# Designing a minibinder for EEF1A lysine methyltransferase 1

The target is EEF1A lysine methyltransferase 1, an enzyme that methylates the translation elongation factor eEF1A.

Target sequence: MFNVWRSCRHLDHPSVVFILACRIACVSAPSVYQKLKQLASQKENCSSAVLFEFDRRFSAYGDEFVFYDYSNPLCLPEEVLPQSFDIVIADPPYLSEECLSKVALTLKYLTKSKILLCTGAIMEELAGKLMGLKMCTYLPKHTHNLANEFRCYVNYESRLFS

The starting design, a 79-residue minibinder: DDEEDDEEIEELIELLEEAGDPMFKNIIKAIKSGDKKKAKAHLEGTIRFAERNDWDADPNSPEGKKYRVAKLALKKLNQ

Co-folded model of the target and the binder:
């Protein structure tokens, strides 16, 4: 099974009581957020997650929802400190070079270091240039066709991506 | 003493407002509310972000000017 969100488990150790909680930003990635919340409900003392999303219907998640418009990439609420997330996981729905450039500013603004980006294979060079990302060998299961093949890109080492 | 600090705070707010960038909005809000700790946290993170994006490479660019404003604001806040 494709487990794009499982990259954040690299930060989770079996003895989670002694590990600092991983603070995760889910940017345009509501399915990742939903899966993380499902895992947290099983009393795993691991991550907390904030969803950054344009679709205001997700405001039902309350304080863990942040309205996000990529066209204003650095316009974020007061409570969102720069460089305050341990990892950012992004799955933007449209990807032009302009969109990726703006999303990259947001991702680099939010994260202390780690980025996981799920985007088209054609964005490999730009993802590397903007964010220092490398394509991993793990392929998302729900890739539909060759013209729109999606890949995962990371800037950190993981047993799943090395 | 305390009155001089208030005058310097007003000058800091004007400096940030003149820059006119959305990334300073939350810093200004924190300063106006008296929360220097939050303002400092935002500035430090903003400076790290700017340096990681080479905003300091061209001091005459719009990015370079904003970087210098952020650096000056942090310096004033630490005084």

The site consists mainly of a target loop, carrying L74, E78, L81, P82 and Q83, and a neighbouring helix, carrying L105, K108 and Y109. The binder meets it with its second and third helices.

All structures and binding outcomes here come from computer models rather than measurements. Each step mutates the baseline, meaning the best binder design so far.

## Step 1: F49L

If F49L were adopted, would it be worth keeping? No, predicted binding declines. Binder F49, on helix 3, rests against target L74, L105, K108 and Y109, and with leucine there the model finds no reliable binding arrangement. The smaller, branched side chain probably cannot cover this surface as the flat phenyl ring does.

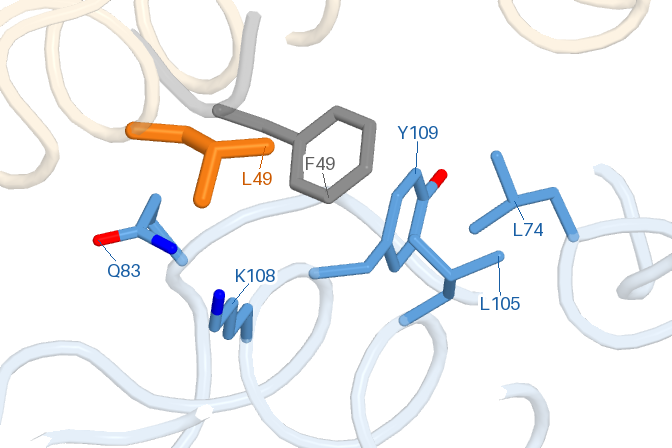
F49L beside target L74, L105, K108 and Y109, with the old side chain in gray, the new one in orange and target residues in blue. Each close-up shows one of several predicted models, with close polar atoms joined by dashes; a bond that most other predictions lack is treated as absent in the text.

## Step 2: T46W

Does T46W make a better, worse or equivalent binder? A worse one, by prediction. Binder T46, on helix 3, only grazes target P82, and the tryptophan variant cannot be placed with confidence. There may be too little room for so large a ring.

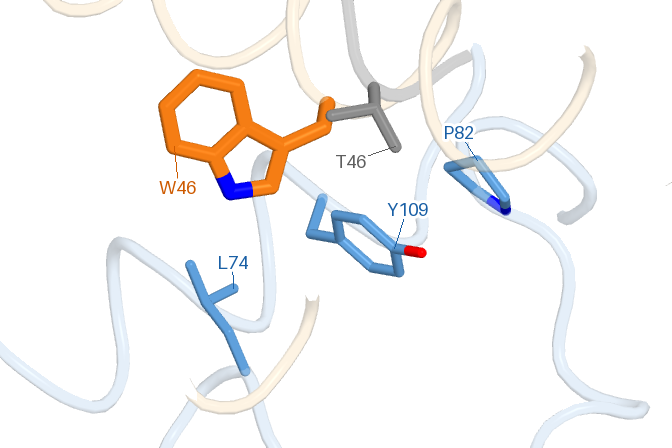
T46W with target L74, P82 and Y109.

## Step 3: N26D and K38H

Is the variant with N26D and K38H better than the baseline, worse or the same? It is predicted to be worse. Binder N26 hydrogen-bonds to the backbone of target L76 and touches E78, which forms a salt bridge with binder K38. The variant has no dependable pose. Adding an acid and removing a positive charge beside E78 could both hurt, but their effects are not separated.

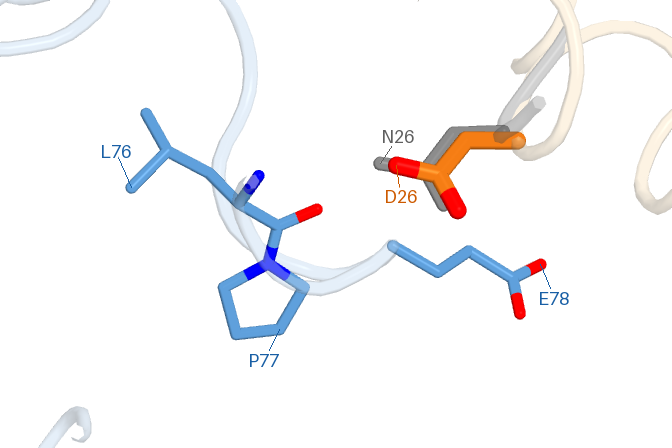
N26D laid onto the earlier design's pose, near target L76, P77 and E78.

## Step 4: R52N

Would R52N be worth keeping? Yes, predicted binding improves greatly, and this becomes the baseline. Binder R52, on helix 3, hydrogen-bonds to target Q83 and the backbone of T111, whereas asparagine keeps only the Q83 bond. Losing a bond does not explain the gain. Perhaps a compact, neutral amide sits more comfortably than a long, positive side chain near target K108 and K112.

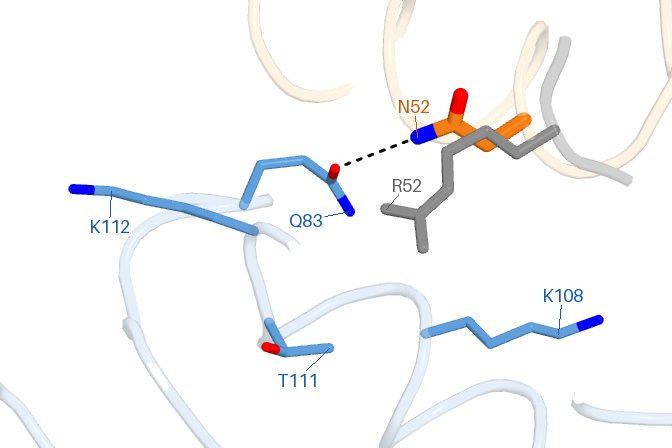
R52N among target Q83, K108, T111 and K112.

## Step 5: D21N

How does D21N rate: better, worse or equivalent? Worse, in the model. This binder loop position has no lasting target contact with either side chain. Binder M23 gains a contact with target Y109, so the contacts leave the decline unexplained.

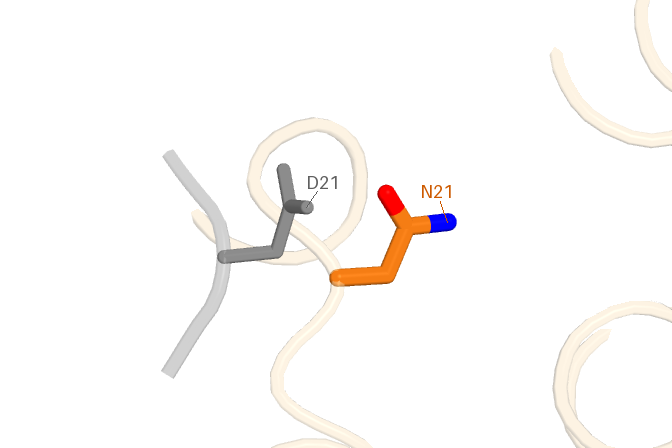
D21N, with no target residue close enough to draw.

## Step 6: N52H

Is N52H better than the baseline, worse or the same? Predicted binding is far worse. Binder N52 hydrogen-bonds to target Q83, and the histidine variant yields no convincing complex. Histidine can form hydrogen bonds too, but its bulkier ring may present them at an unsuitable angle.

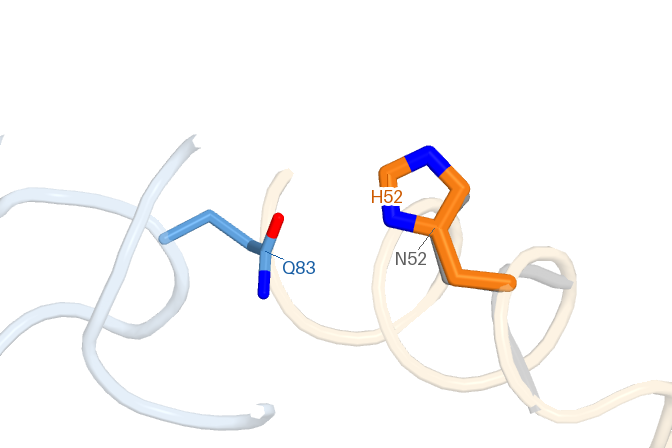
N52H next to target Q83.

## Step 7: P22E and K38W

Would P22E and K38W be worth adopting together? No, expected binding falls sharply. Binder P22, on helix 2, brushes target L74, while K38, on helix 3, pairs with the charge of target E78. How the variant would sit is uncertain. Removing the salt bridge is a plausible cause, though replacing the rigid proline may also matter.

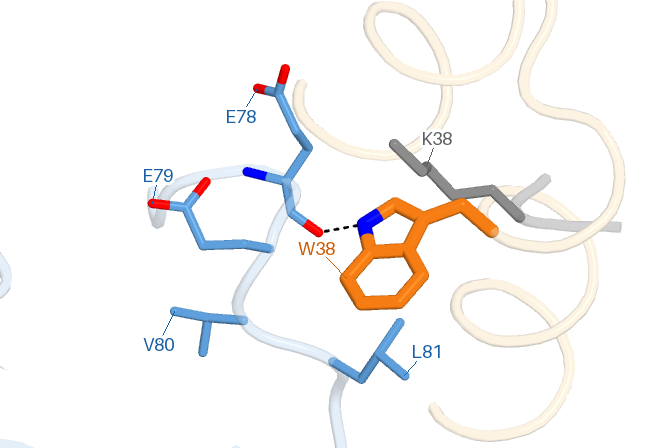
K38W with target E78, E79, V80 and L81.

## Step 8: E51K and N52E

Do E51K and N52E give a better, worse or equivalent binder? A much worse one, as computed. Binder E51 has no steady target partner, N52 bonds to target Q83, and the double mutant lacks a trustworthy pose. Disturbing the Q83 bond could be responsible, but so could the charge reversal at position 51.

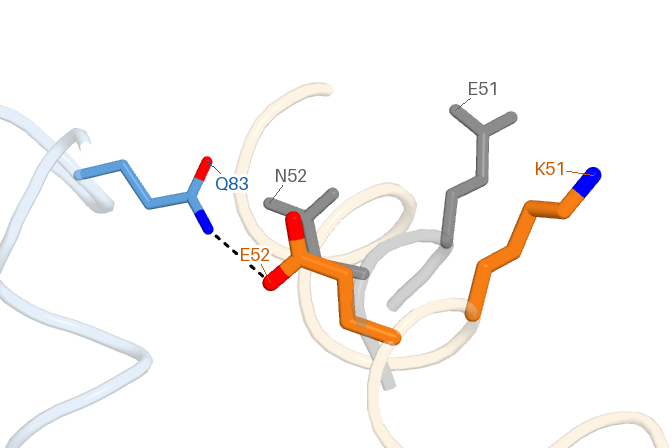
N52E and E51K near target Q83.

## Step 9: K29M and H42L

With K29M and H42L, is binding better, worse or the same? It is predicted to be far worse. Binder K29 forms a salt bridge with target E78. Binder H42 hydrogen-bonds to the E78 backbone and lies against target L81 and P82. Neither hydrophobic replacement can supply those polar interactions, which may be why the model cannot settle on a pose.

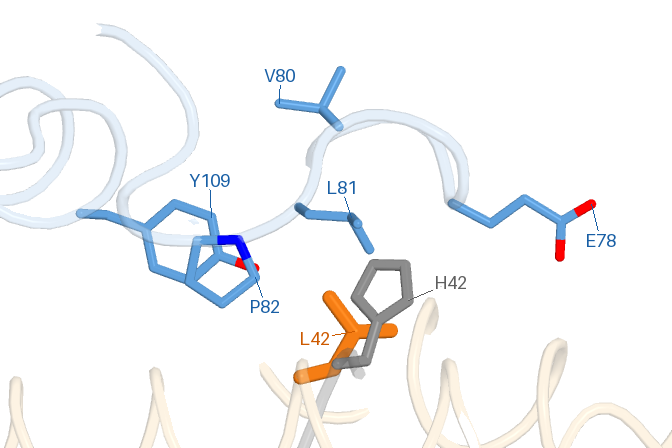
H42L with target E78, V80, L81, P82 and Y109.

## Step 10: I27V

If I27V were adopted, would it earn its place? Yes, modelled binding improves, and it joins R52N in the baseline. Neither isoleucine nor valine at this helix 2 position makes steady contact with the target, so the interface offers no direct explanation. The smaller side chain might adjust how the binder's helices fit together.

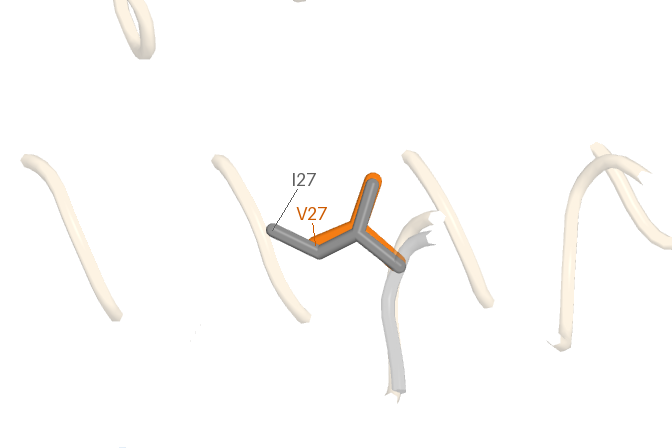
I27V, with no target residue within drawing range.

## Step 11: M23S and R48L

Is the design with M23S and R48L better, worse or equivalent? Far worse, by prediction. Binder M23 leans on target L74, and binder R48 lies along target Q83. The variant has no reliable placement. Serine offers little hydrophobic surface and leucine lacks arginine's reach, so either mutation could be at fault.

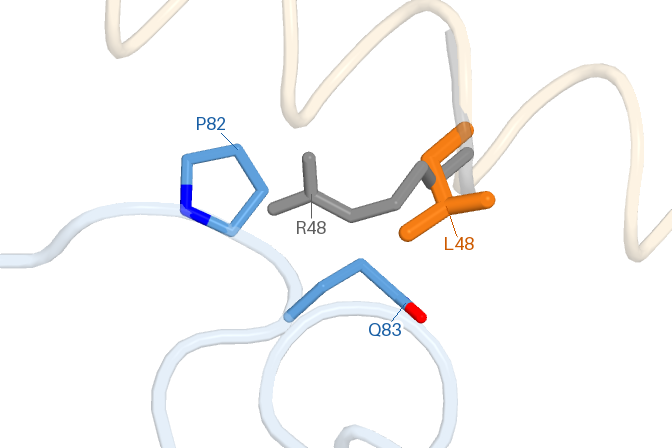
R48L beside target P82 and Q83.

## Step 12: F49D

Is F49D better than the baseline, worse or the same? Its computed binding is much worse. In the current baseline, binder F49 nestles against target Q83, K108 and Y109, while the aspartate variant gives no credible complex. A short, charged side chain probably forfeits that packing and is costly to shield from water, even near a lysine.

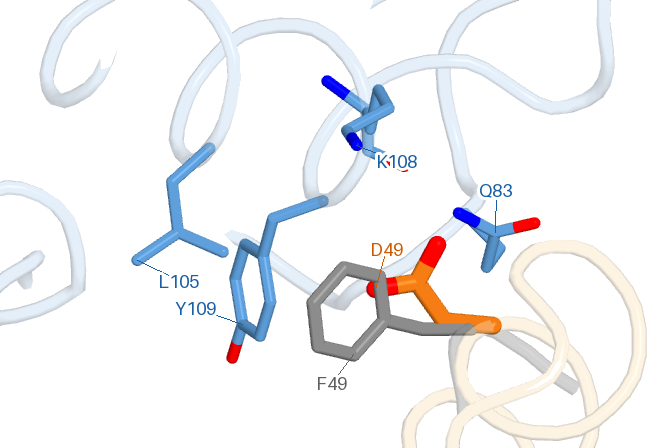
F49D overlaid on the earlier design's pose, with target Q83, L105, K108 and Y109.

## Step 13: K29N

Would K29N be worth keeping? Not especially: predicted binding barely changes, and the baseline stays. Binder K29, on helix 2, touches target E78 and forms a salt bridge with it, whereas asparagine makes no lasting contact. That bridge therefore seems dispensable. This casts suspicion on H42L in step 9, although the replacement at position 29 there is methionine.

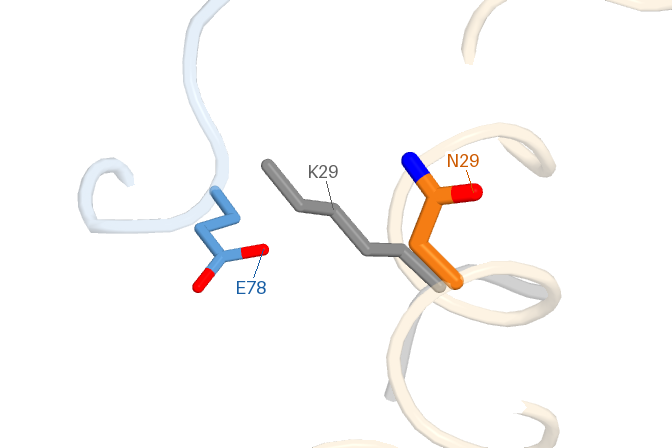
K29N near target E78.

## Step 14: P22L

Does P22L make a better, worse or equivalent binder? A worse one, in the model. Binder P22 lightly touches target L74 and C75, and leucine packs more fully against C75. That added contact does not account for the decline. Proline may instead help shape this end of helix 2.

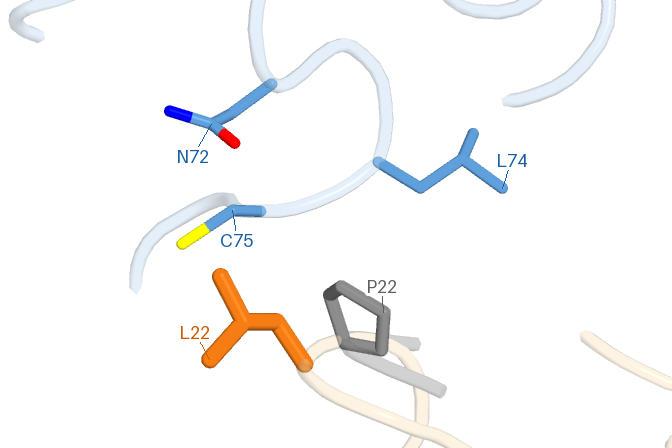
P22L with target N72, L74 and C75.

## Step 15: F49W

Is F49W better than the baseline, worse or the same? Expected binding is far worse. Tryptophan keeps an aromatic ring where binder F49 meets target Q83, K108 and Y109, yet the variant cannot be confidently positioned. Since leucine and aspartate also lose ground, this patch appears to favor phenylalanine's particular size and shape.

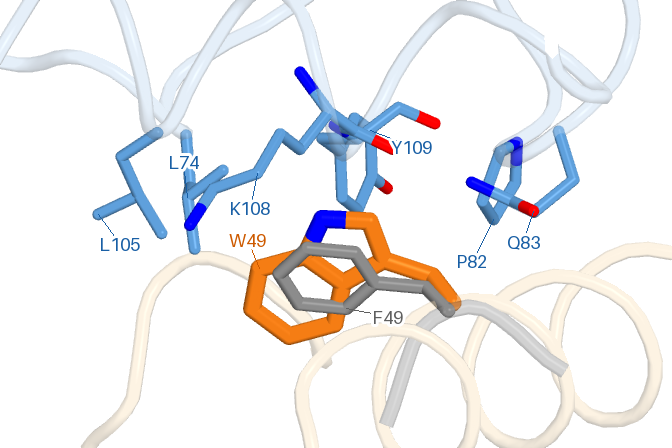
F49W superimposed on the earlier design's pose, among target residues including Q83, L105, K108 and Y109.

## Step 16: K29N and T46D

If K29N and T46D were adopted together, would they be worth keeping? Yes, predicted binding improves, and both enter the baseline. Binder position 29 again gives up its salt bridge to target E78. Where T46 only skims target P82, D46 hydrogen-bonds to target Y109, and binder M23 now packs against that tyrosine too.

Because K29N alone makes little difference on the same baseline, T46D probably drives the gain, though it is not tested by itself. Aspartate is compact and is a good acceptor for a tyrosine hydroxyl.

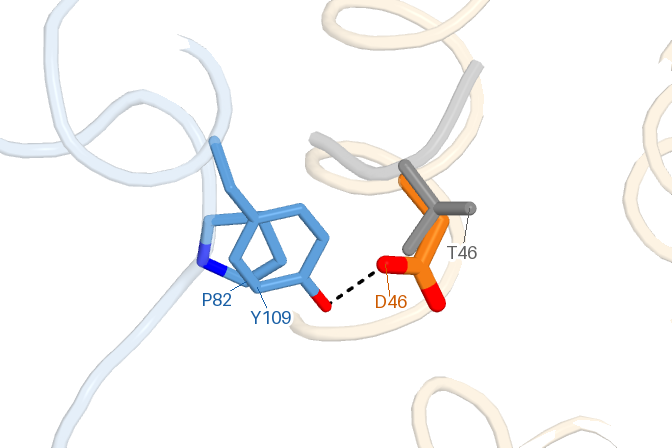
T46D beside target P82 and Y109.

## Which design comes out best?

The best design carries I27V, K29N, T46D and R52N. It is predicted to bind far better than the starting design, and its interface is modelled with confidence.

Final sequence: DDEEDDEEIEELIELLEEAGDPMFKNVINAIKSGDKKKAKAHLEGDIRFAENNDWDADPNSPEGKKYRVAKLALKKLNQ

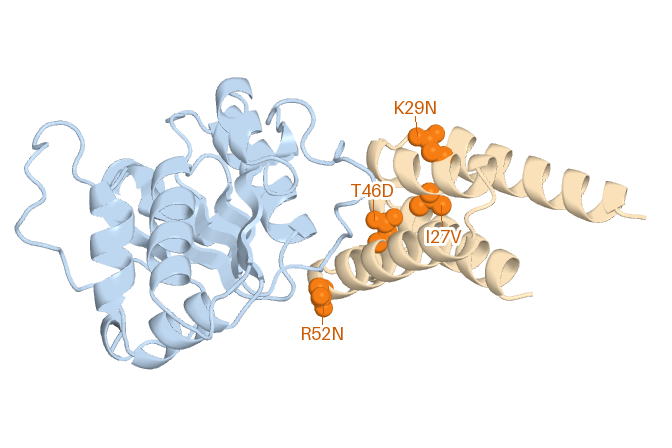
The whole final complex, with the target in pale blue, the binder in pale orange and the side chains that differ from the start as orange spheres.

## What does this target want from a binder?

The predictions favor an interface carried largely by binder helix 3. They prefer phenylalanine at position 49, against target Q83, K108 and Y109, and a small neutral amide at 52, bonded to Q83. At 46, they point to a short hydrogen-bond acceptor facing target Y109.

Along the target loop, they favor keeping binder N26 and H42 for hydrogen bonds to the backbone, positive K38 for target E78, and the long side chains of M23 and R48 for packing. This evidence is less direct, since each is mutated only as part of a pair. Binder position 29 does not appear to need a charge, while D21, P22 and V27 are preferred for reasons the contacts do not reveal.

The predictions argue against smaller, charged or larger replacements for F49, a bulky ring at 46, and arginine or histidine at 52.